# Mutating a nanobody against a bacterial cytotoxin

The target is a bacterial cytotoxin: MRVARDPQFIREFTALPKTMQERATQKLALFLENPRHPSLRVKKMEGRGNVWEARITRDYRFTFEIIGDLCKLRRIGTHDILKRP

The starting nanobody and first template, numbered sequentially along its chain: QVQLQESGGGLVQPGGSLRLSCSASGSTSSIFEVGWYRQALGKQRELVANILLGLPANYIDSVKGRFTISRDNAKNMVYLQMNSLKPEDTAVYFCNAKAVGPRFGGRGSDYWGQGTQVTVSS

Predicted complex (target, then binder):
């Protein structure tokens, strides 16, 4: 597998509160090491093509796509990102 | 499937500088995180700095403002610039890389170099 991220993902990450950036980093590392970890609650989004979501905390999450052998990180933020994941 | 080799350690006086290098070879396109760890004699290995996916680097408080981690993906190099070195920075420094698994849903892998000694003494 390969990993990439959209420029929007980077902007949204840097806009998070610093304590949330630390938590997001821990969850992203866990996701990339072990995407099946139960705390991530990874699920495919219905009706959004090949877009998936994963949980950071109850209030924060990120979205990604799987394109062949590529995992592309798309959005990170509160539940509002699910309006345009 | 990733090999890491550190270099640049040595003996330096307090206040001095060193630049550590880490060369990565093998399946480097799968690497999602790079970092530097250190282990002082009689102590547990501790994180010093890391970079996840090119996001802003993370540093432990004791090295902020003095150390800079950077990554050159084209050369498969990771660096640690260490300035204003103190005797408490004396340790073996290890390069670390974490890689995604071969398939989505698979386990990633953790790779370590052999370490390079940094000694800060007058």
């Amino acid at each position: 597998m390969r990993v990439a991220r959209d420029p929007q993902f980077i902007r949204e990450f840097t806009a998070l509160p610093k304590t949330m950036q630390e938590r997001a980093t821990q969850k992203l590392a866990l996701f990339l090491e072990n995407p099946r970890h139960p705390s991530l609650r990874v699920k495919k989004m219905e009706g959004r093509g090949n877009v998936w979501e994963a949980r950071i905390t109850r209030d924060y999450r990120f979205t990604f796509e799987i394109i062949g052998d590529l995992c592309k990180l798309r959005r990170i933020g509160t539940h509002d990102i699910l309006k345009r994941p | 499937q990733v090999q890491l080799q550190e270099s640049g350690g040595g003996l330096v006086q307090p206040g001095g500088s060193l630049r550590l290098s880490c060369s990565a070879s093998g399946s480097t396109s799968s690497i999602f995180e790079v970092g530097w760890y250190r282990q002082a004699l009689g102590k547990q290995r501790e994180l010093v700095a890391n970079i996840l996916l090119g996001l802003p680097a993370n540093y432990i408080d004791s090295v902020k403002g003095r150390f800079t981690i950077s990554r050159d993906n084209a050369k498969n190099m990771v660096y640690l610039q260490m300035n204003s070195l103190k005797p408490e920075d004396t340790a073996v420094y290890f390069c670390n890389a974490k890689a995604v698994g071969p398939r989505f849903g698979g386990r990633g892998s953790d790779y370590w170099g052999q370490g390079t000694q940094v000694t800060v003494s007058s």

Every structure here, and every rise, fall or standstill in binding, is computed rather than measured.

## Trial 1: Phe32Val, Val100His, Gly105Glu

The binder receives Phe32Val, Val100His and Gly105Glu, and predicted binding is severely impaired. In the template, CDR1 Phe32 and CDR3 Val100 both rest on target Leu32, while the Gly105 backbone hydrogen-bonds to target Arg36. The variant cannot be placed reliably, and no single mutation can be blamed.

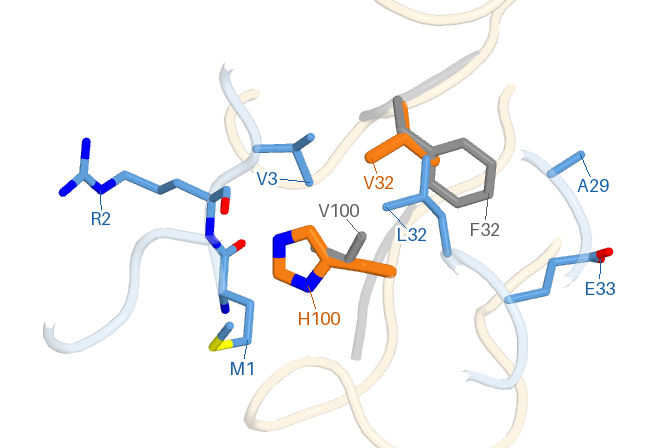
Phe32Val and Val100His, overlaid on the template's pose near target Met1 and Leu32, with old side chains gray, new ones orange and target residues blue. Only one of the repeated predictions is pictured each time, with dashes for its possible hydrogen bonds; some don't hold up in repeat predictions, and the text doesn't count them.

## Trial 2: Gly101Met

After Gly101Met, the binder is expected to lose much of its affinity. CDR3 Gly101 forms a backbone hydrogen bond with target Met1, whereas the variant's binding geometry is uncertain. Glycine may permit a loop shape that other residues resist.

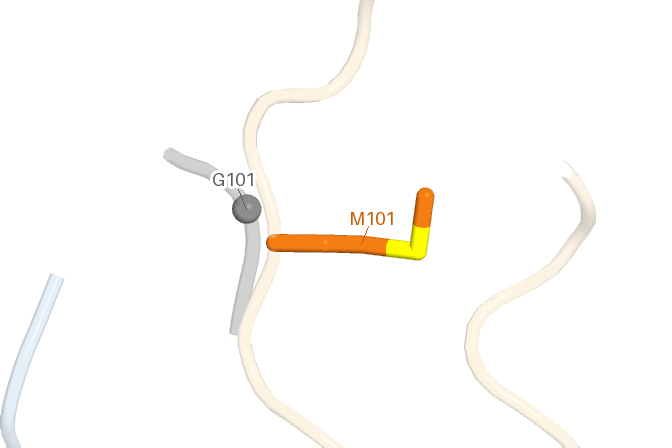
Gly101Met, with no target residue close enough to draw.

## Trial 3: Leu52Val, Leu53Phe, Arg107Lys

With Leu52Val, Leu53Phe and Arg107Lys, the binder is predicted to bind worse. In CDR2, the shorter Val52 keeps target Thr25 and Ala29 but loses Leu28. Phe53 leaves target Leu32 for Ala4, Arg5 and Leu73, and CDR3 Lys107 gives up target Asn34. Any of these shifts could contribute.

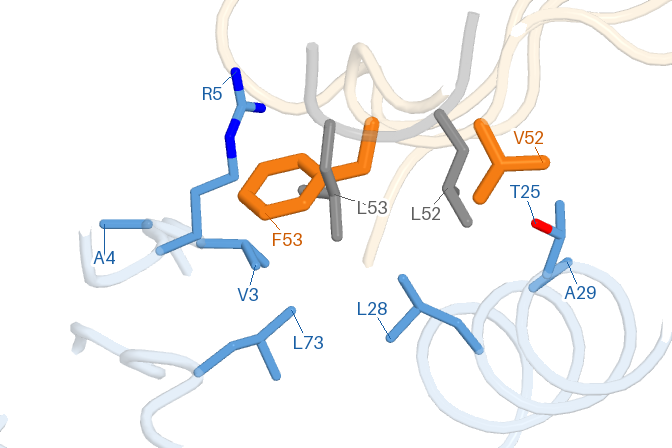
Leu52Val and Leu53Phe beside target Val3, Arg5, Thr25 and Leu28.

## Trial 4: Ser30Leu

In the presence of Ser30Leu, modelled binding appears essentially unaffected. Either residue at this CDR1 position only grazes target Met1, so the added hydrophobic surface probably finds little to cover. The template keeps serine.

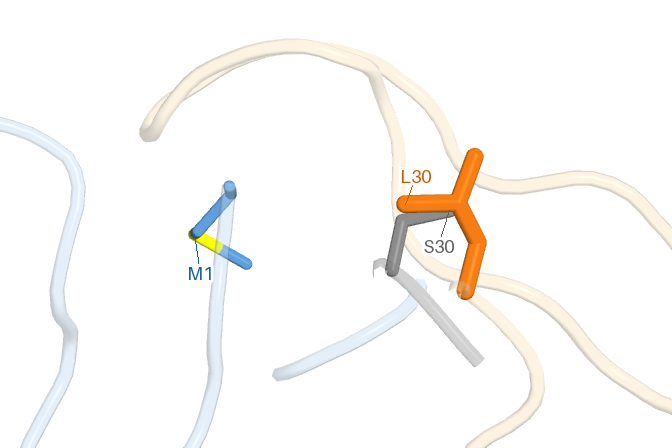
Ser30Leu near target Met1.

## Trial 5: Phe104His

The model suggests that Phe104His leaves affinity far lower than before. CDR3 Phe104 nestles among target Met1, Phe31, Pro35, Trp52, Phe64 and Ile66. The variant finds no dependable fit, plausibly because the smaller, polar histidine suits this hydrophobic pocket poorly.

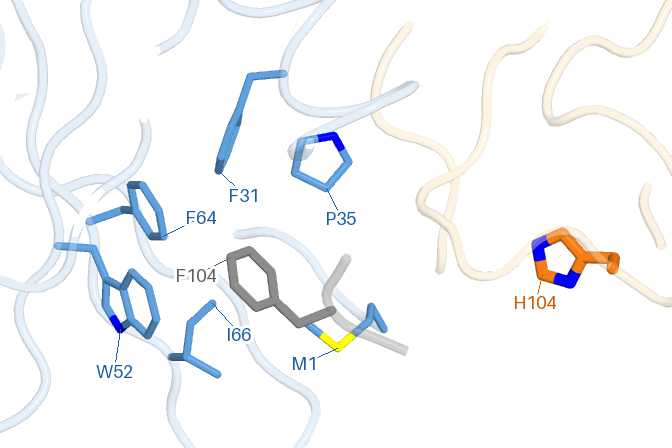
Phe104His, overlaid on the template's pose among target Phe31, Pro35, Trp52 and Phe64.

## Trial 6: Gly101Tyr

Gly101Tyr sends predicted binding sharply down. As with methionine, the modelled complex is too uncertain to show whether the backbone bond to target Met1 survives. Similar results from flexible and aromatic side chains suggest that losing glycine is the problem.

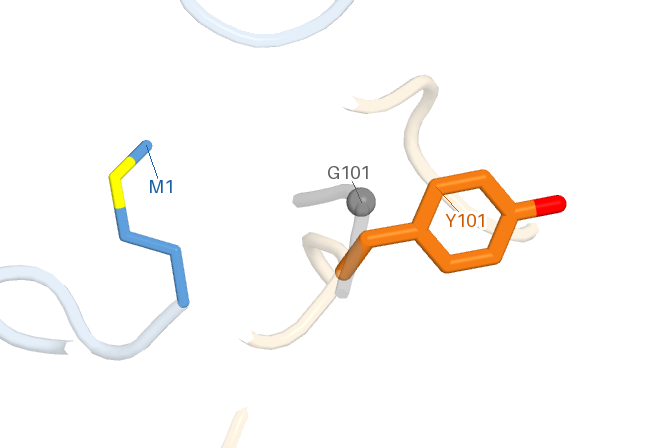
Gly101Tyr near target Met1.

## Trial 7: Phe32Met, Leu55Asn, Gly106Ser

The binder takes on Phe32Met, Leu55Asn and Gly106Ser, and a large impairment is predicted. Template Phe32 lies against target Leu32 and Glu33, CDR2 Leu55 meets target Phe13, and CDR3 Gly106 is peripheral. Polar asparagine may be a poor partner for Phe13, but no reliable complex emerges and the effects cannot be separated.

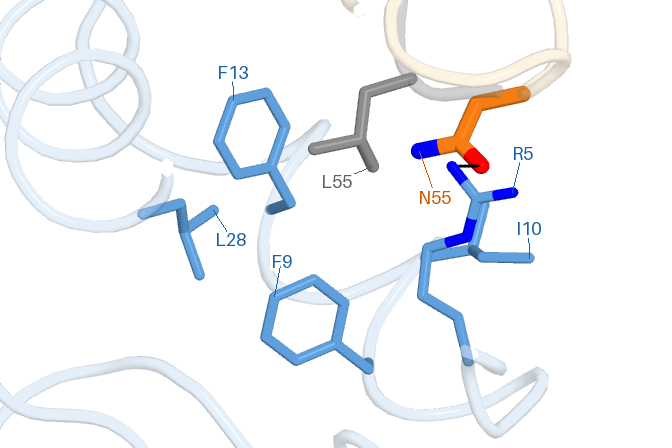
Leu55Asn beside target Phe9, Ile10 and Phe13.

## Trial 8: Leu53Trp

After Leu53Trp, the binder shows a predicted loss of affinity. Tryptophan keeps target Val3 and adds packing against Ala4, Arg5 and Leu73, but loses Leu32 and the backbone hydrogen bond to Arg5. Phenylalanine also left Leu32, so large rings may sit awkwardly here despite touching more of the target.

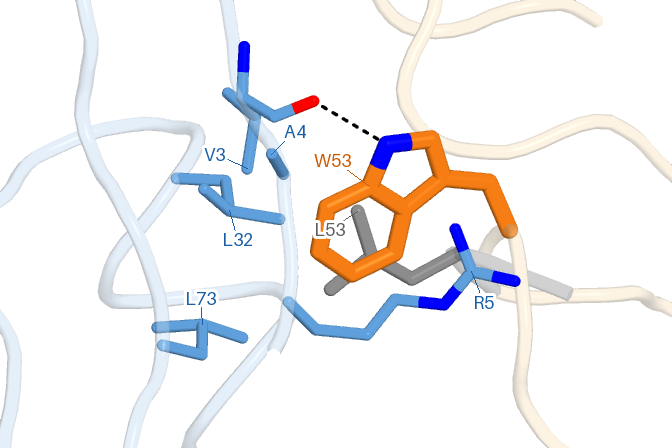
Leu53Trp among target Val3, Arg5, Leu32 and Leu73.

## Trial 9: Gly105Lys

If Gly105Lys is made, the binder is expected to bind worse. Lysine lies against target Arg36, but glycine's backbone hydrogen bond to that residue disappears. Since the variant carrying oppositely charged glutamate also declined, backbone geometry may matter more here than charge.

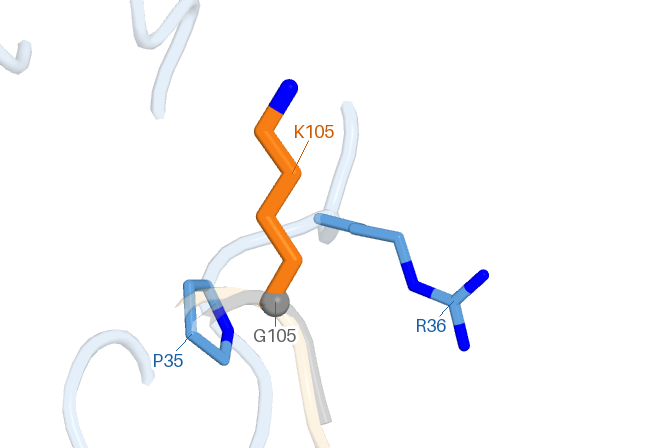
Gly105Lys beside target Pro35 and Arg36.

## Trial 10: Leu52His, Gly101His, Arg103Glu

With Leu52His, Gly101His and Arg103Glu, computed binding appears greatly diminished, and the binder's placement becomes uncertain. Leu52 originally covers Thr25, Leu28 and Ala29 on a target helix, while CDR3 Arg103 only brushes target Met1. Losing Gly101 could suffice, so little is learned about the other mutations.

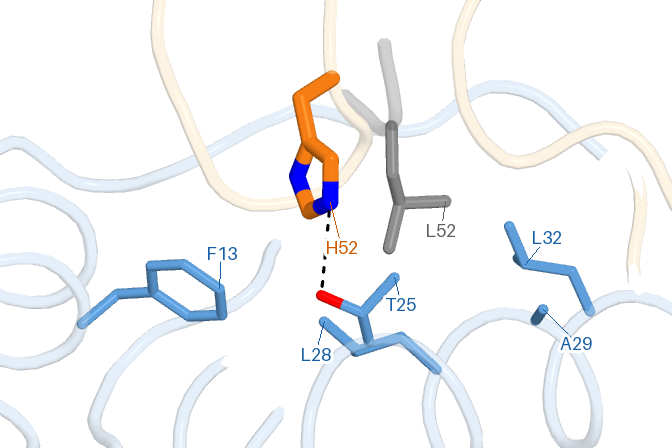
Leu52His beside target Thr25, Leu28 and Ala29.

## Trial 11: Phe32Leu, Glu33Lys, Leu53Arg

The model suggests that Phe32Leu, Glu33Lys and Leu53Arg leave affinity much lower. In CDR1, the new leucine trades target Glu33 for Val3, and Lys33 settles against target Ala29. Arg53 retains the backbone bond to target Arg5 but loses packing on Val3 and Leu32. That loss, with a positive charge brought near Arg5, is a plausible contributor.

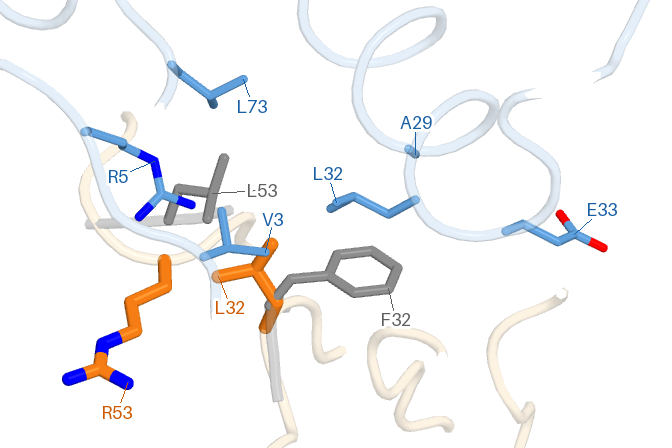
Phe32Leu and Leu53Arg near target Val3, Arg5 and Leu32.

## Trial 12: Phe32Tyr, Lys98Gly, Val100Ala

Phe32Tyr, Lys98Gly and Val100Ala take predicted binding steeply down, with no trustworthy arrangement of the complex. Template Phe32 and Val100 flank target Leu32, and CDR3 Lys98 skims target Glu33. An added hydroxyl, a loosened loop or reduced hydrophobic cover could each be responsible.

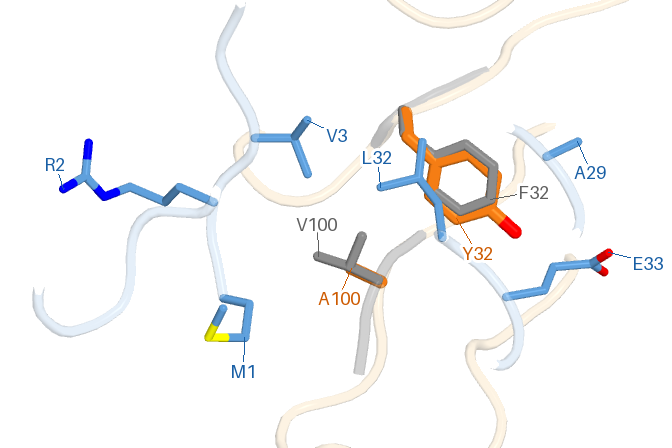
Phe32Tyr and Val100Ala, overlaid on the template's pose near target Met1, Leu32 and Glu33.

## Trial 13: Leu55Phe, Arg107Ala, Gly108Glu

The binder is changed by Leu55Phe, Arg107Ala and Gly108Glu, and modelled binding suffers heavily. In the template, Leu55 touches target Phe13, Arg107 touches target Asn34, and the Gly108 backbone hydrogen-bonds to that of target Glu33. The new glutamate might repel Glu33, but the variant's structure is too uncertain to tell.

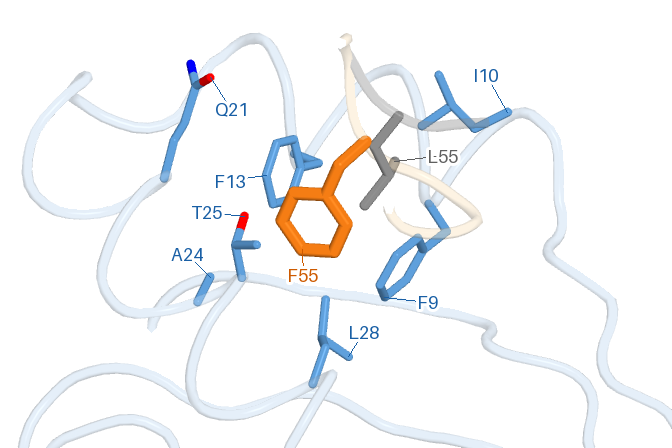
Leu55Phe, overlaid on the template's pose near target Phe9, Phe13 and Leu28.

## Trial 14: Asp110Arg

After Asp110Arg, the binder shows a predicted gain in affinity. CDR3 Asp110 holds a negative charge near target Glu33, whereas arginine packs against that glutamate and forms a salt bridge. Turning repulsion into attraction likely explains the gain. This variant becomes the template.

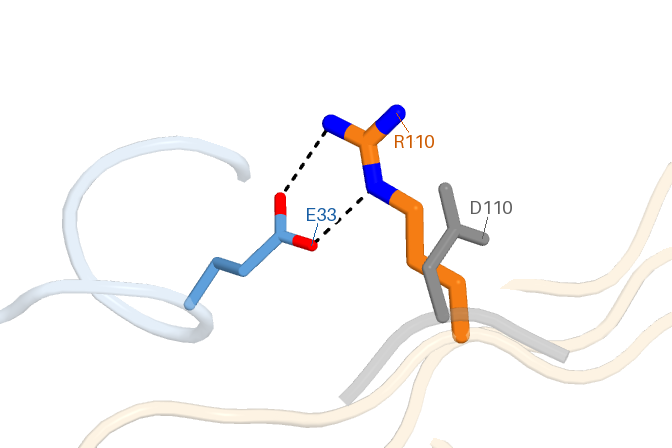
Asp110Arg beside target Glu33.

## Trial 15: Glu33Met, Leu52Phe, Gly54Asp

If Glu33Met, Leu52Phe and Gly54Asp are made, the binder is predicted to bind better. Met33 rests on target Ala29, which glutamate hardly reached. Phe52 keeps target Leu28 and exchanges Thr25 and Ala29 for the more hydrophobic Leu32 and Leu73. CDR2 Asp54 forms a salt bridge with target Arg5, which glycine only brushed.

Neighboring Leu53 now packs against target Arg5, losing its backbone bond there and its contact with target Leu32. No mutation can be credited alone, and all three join Arg110 in the template.

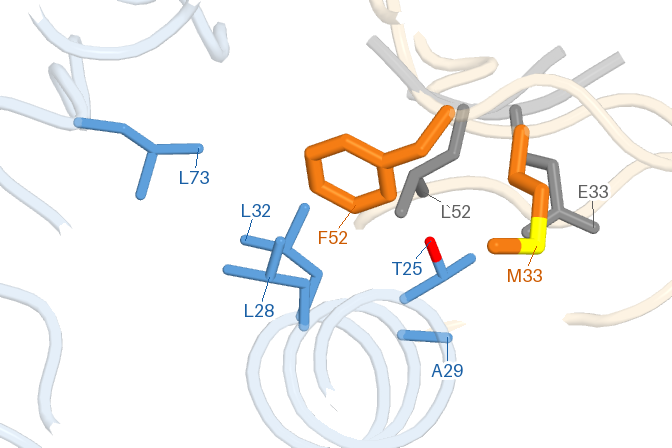
Glu33Met and Leu52Phe near target Leu28, Ala29, Leu32 and Leu73.

## Trial 16: Leu53Lys

In the presence of Leu53Lys, predicted binding appears greatly diminished. Lysine restores the backbone bond to target Arg5, but loses target Val3 and places a like charge beside Arg5. As with arginine here, lost hydrophobic packing and repulsion probably outweigh the hydrogen bond. The template keeps leucine.

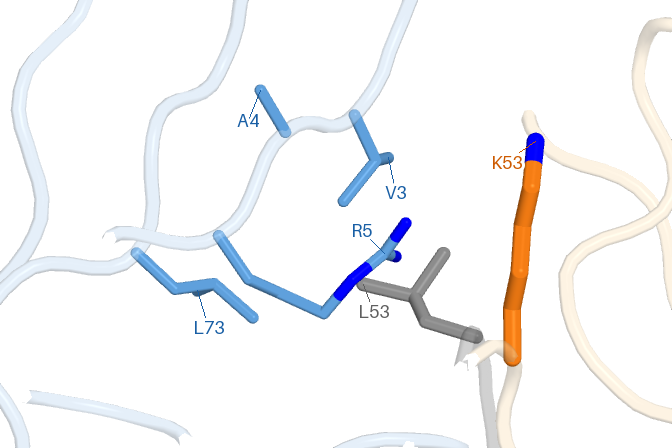
Leu53Lys beside target Val3 and Arg5.

## The resulting design

The best design carries Glu33Met, Leu52Phe, Gly54Asp and Asp110Arg. Its interface is confidently modelled, and it is predicted to bind far better than the starting nanobody.

Its sequence: QVQLQESGGGLVQPGGSLRLSCSASGSTSSIFMVGWYRQALGKQRELVANIFLDLPANYIDSVKGRFTISRDNAKNMVYLQMNSLKPEDTAVYFCNAKAVGPRFGGRGSRYWGQGTQVTVSS

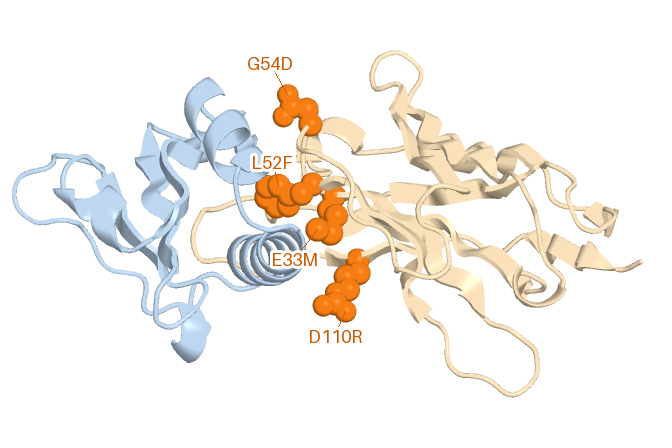
The final complex, with the target pale blue, the binder pale orange and the mutated side chains as orange spheres.

## What this target wants from a binder

The predictions favor hydrophobic side chains fitted to their sites. Binder Phe104 fills the pocket around target Phe31 and Phe64, and Leu53 suits target Val3 better than a large ring or a cation does. Binder Phe32, Phe52 and Val100 surround target Leu32, Met33 covers target Ala29, and Leu55 meets target Phe13, although these positions were only varied in combination.

They also favor complementary charges: binder Arg110 against target Glu33 and, with less direct evidence, binder Asp54 against target Arg5. Glycine is preferred at binder positions 101 and 105, in a CDR3 loop whose backbone hydrogen-bonds to target Met1, Glu33 and Arg36.

The predictions argue against replacing those glycines with bulky residues, putting a polar ring in the Phe104 pocket, or placing like charges beside target Arg5 or Glu33.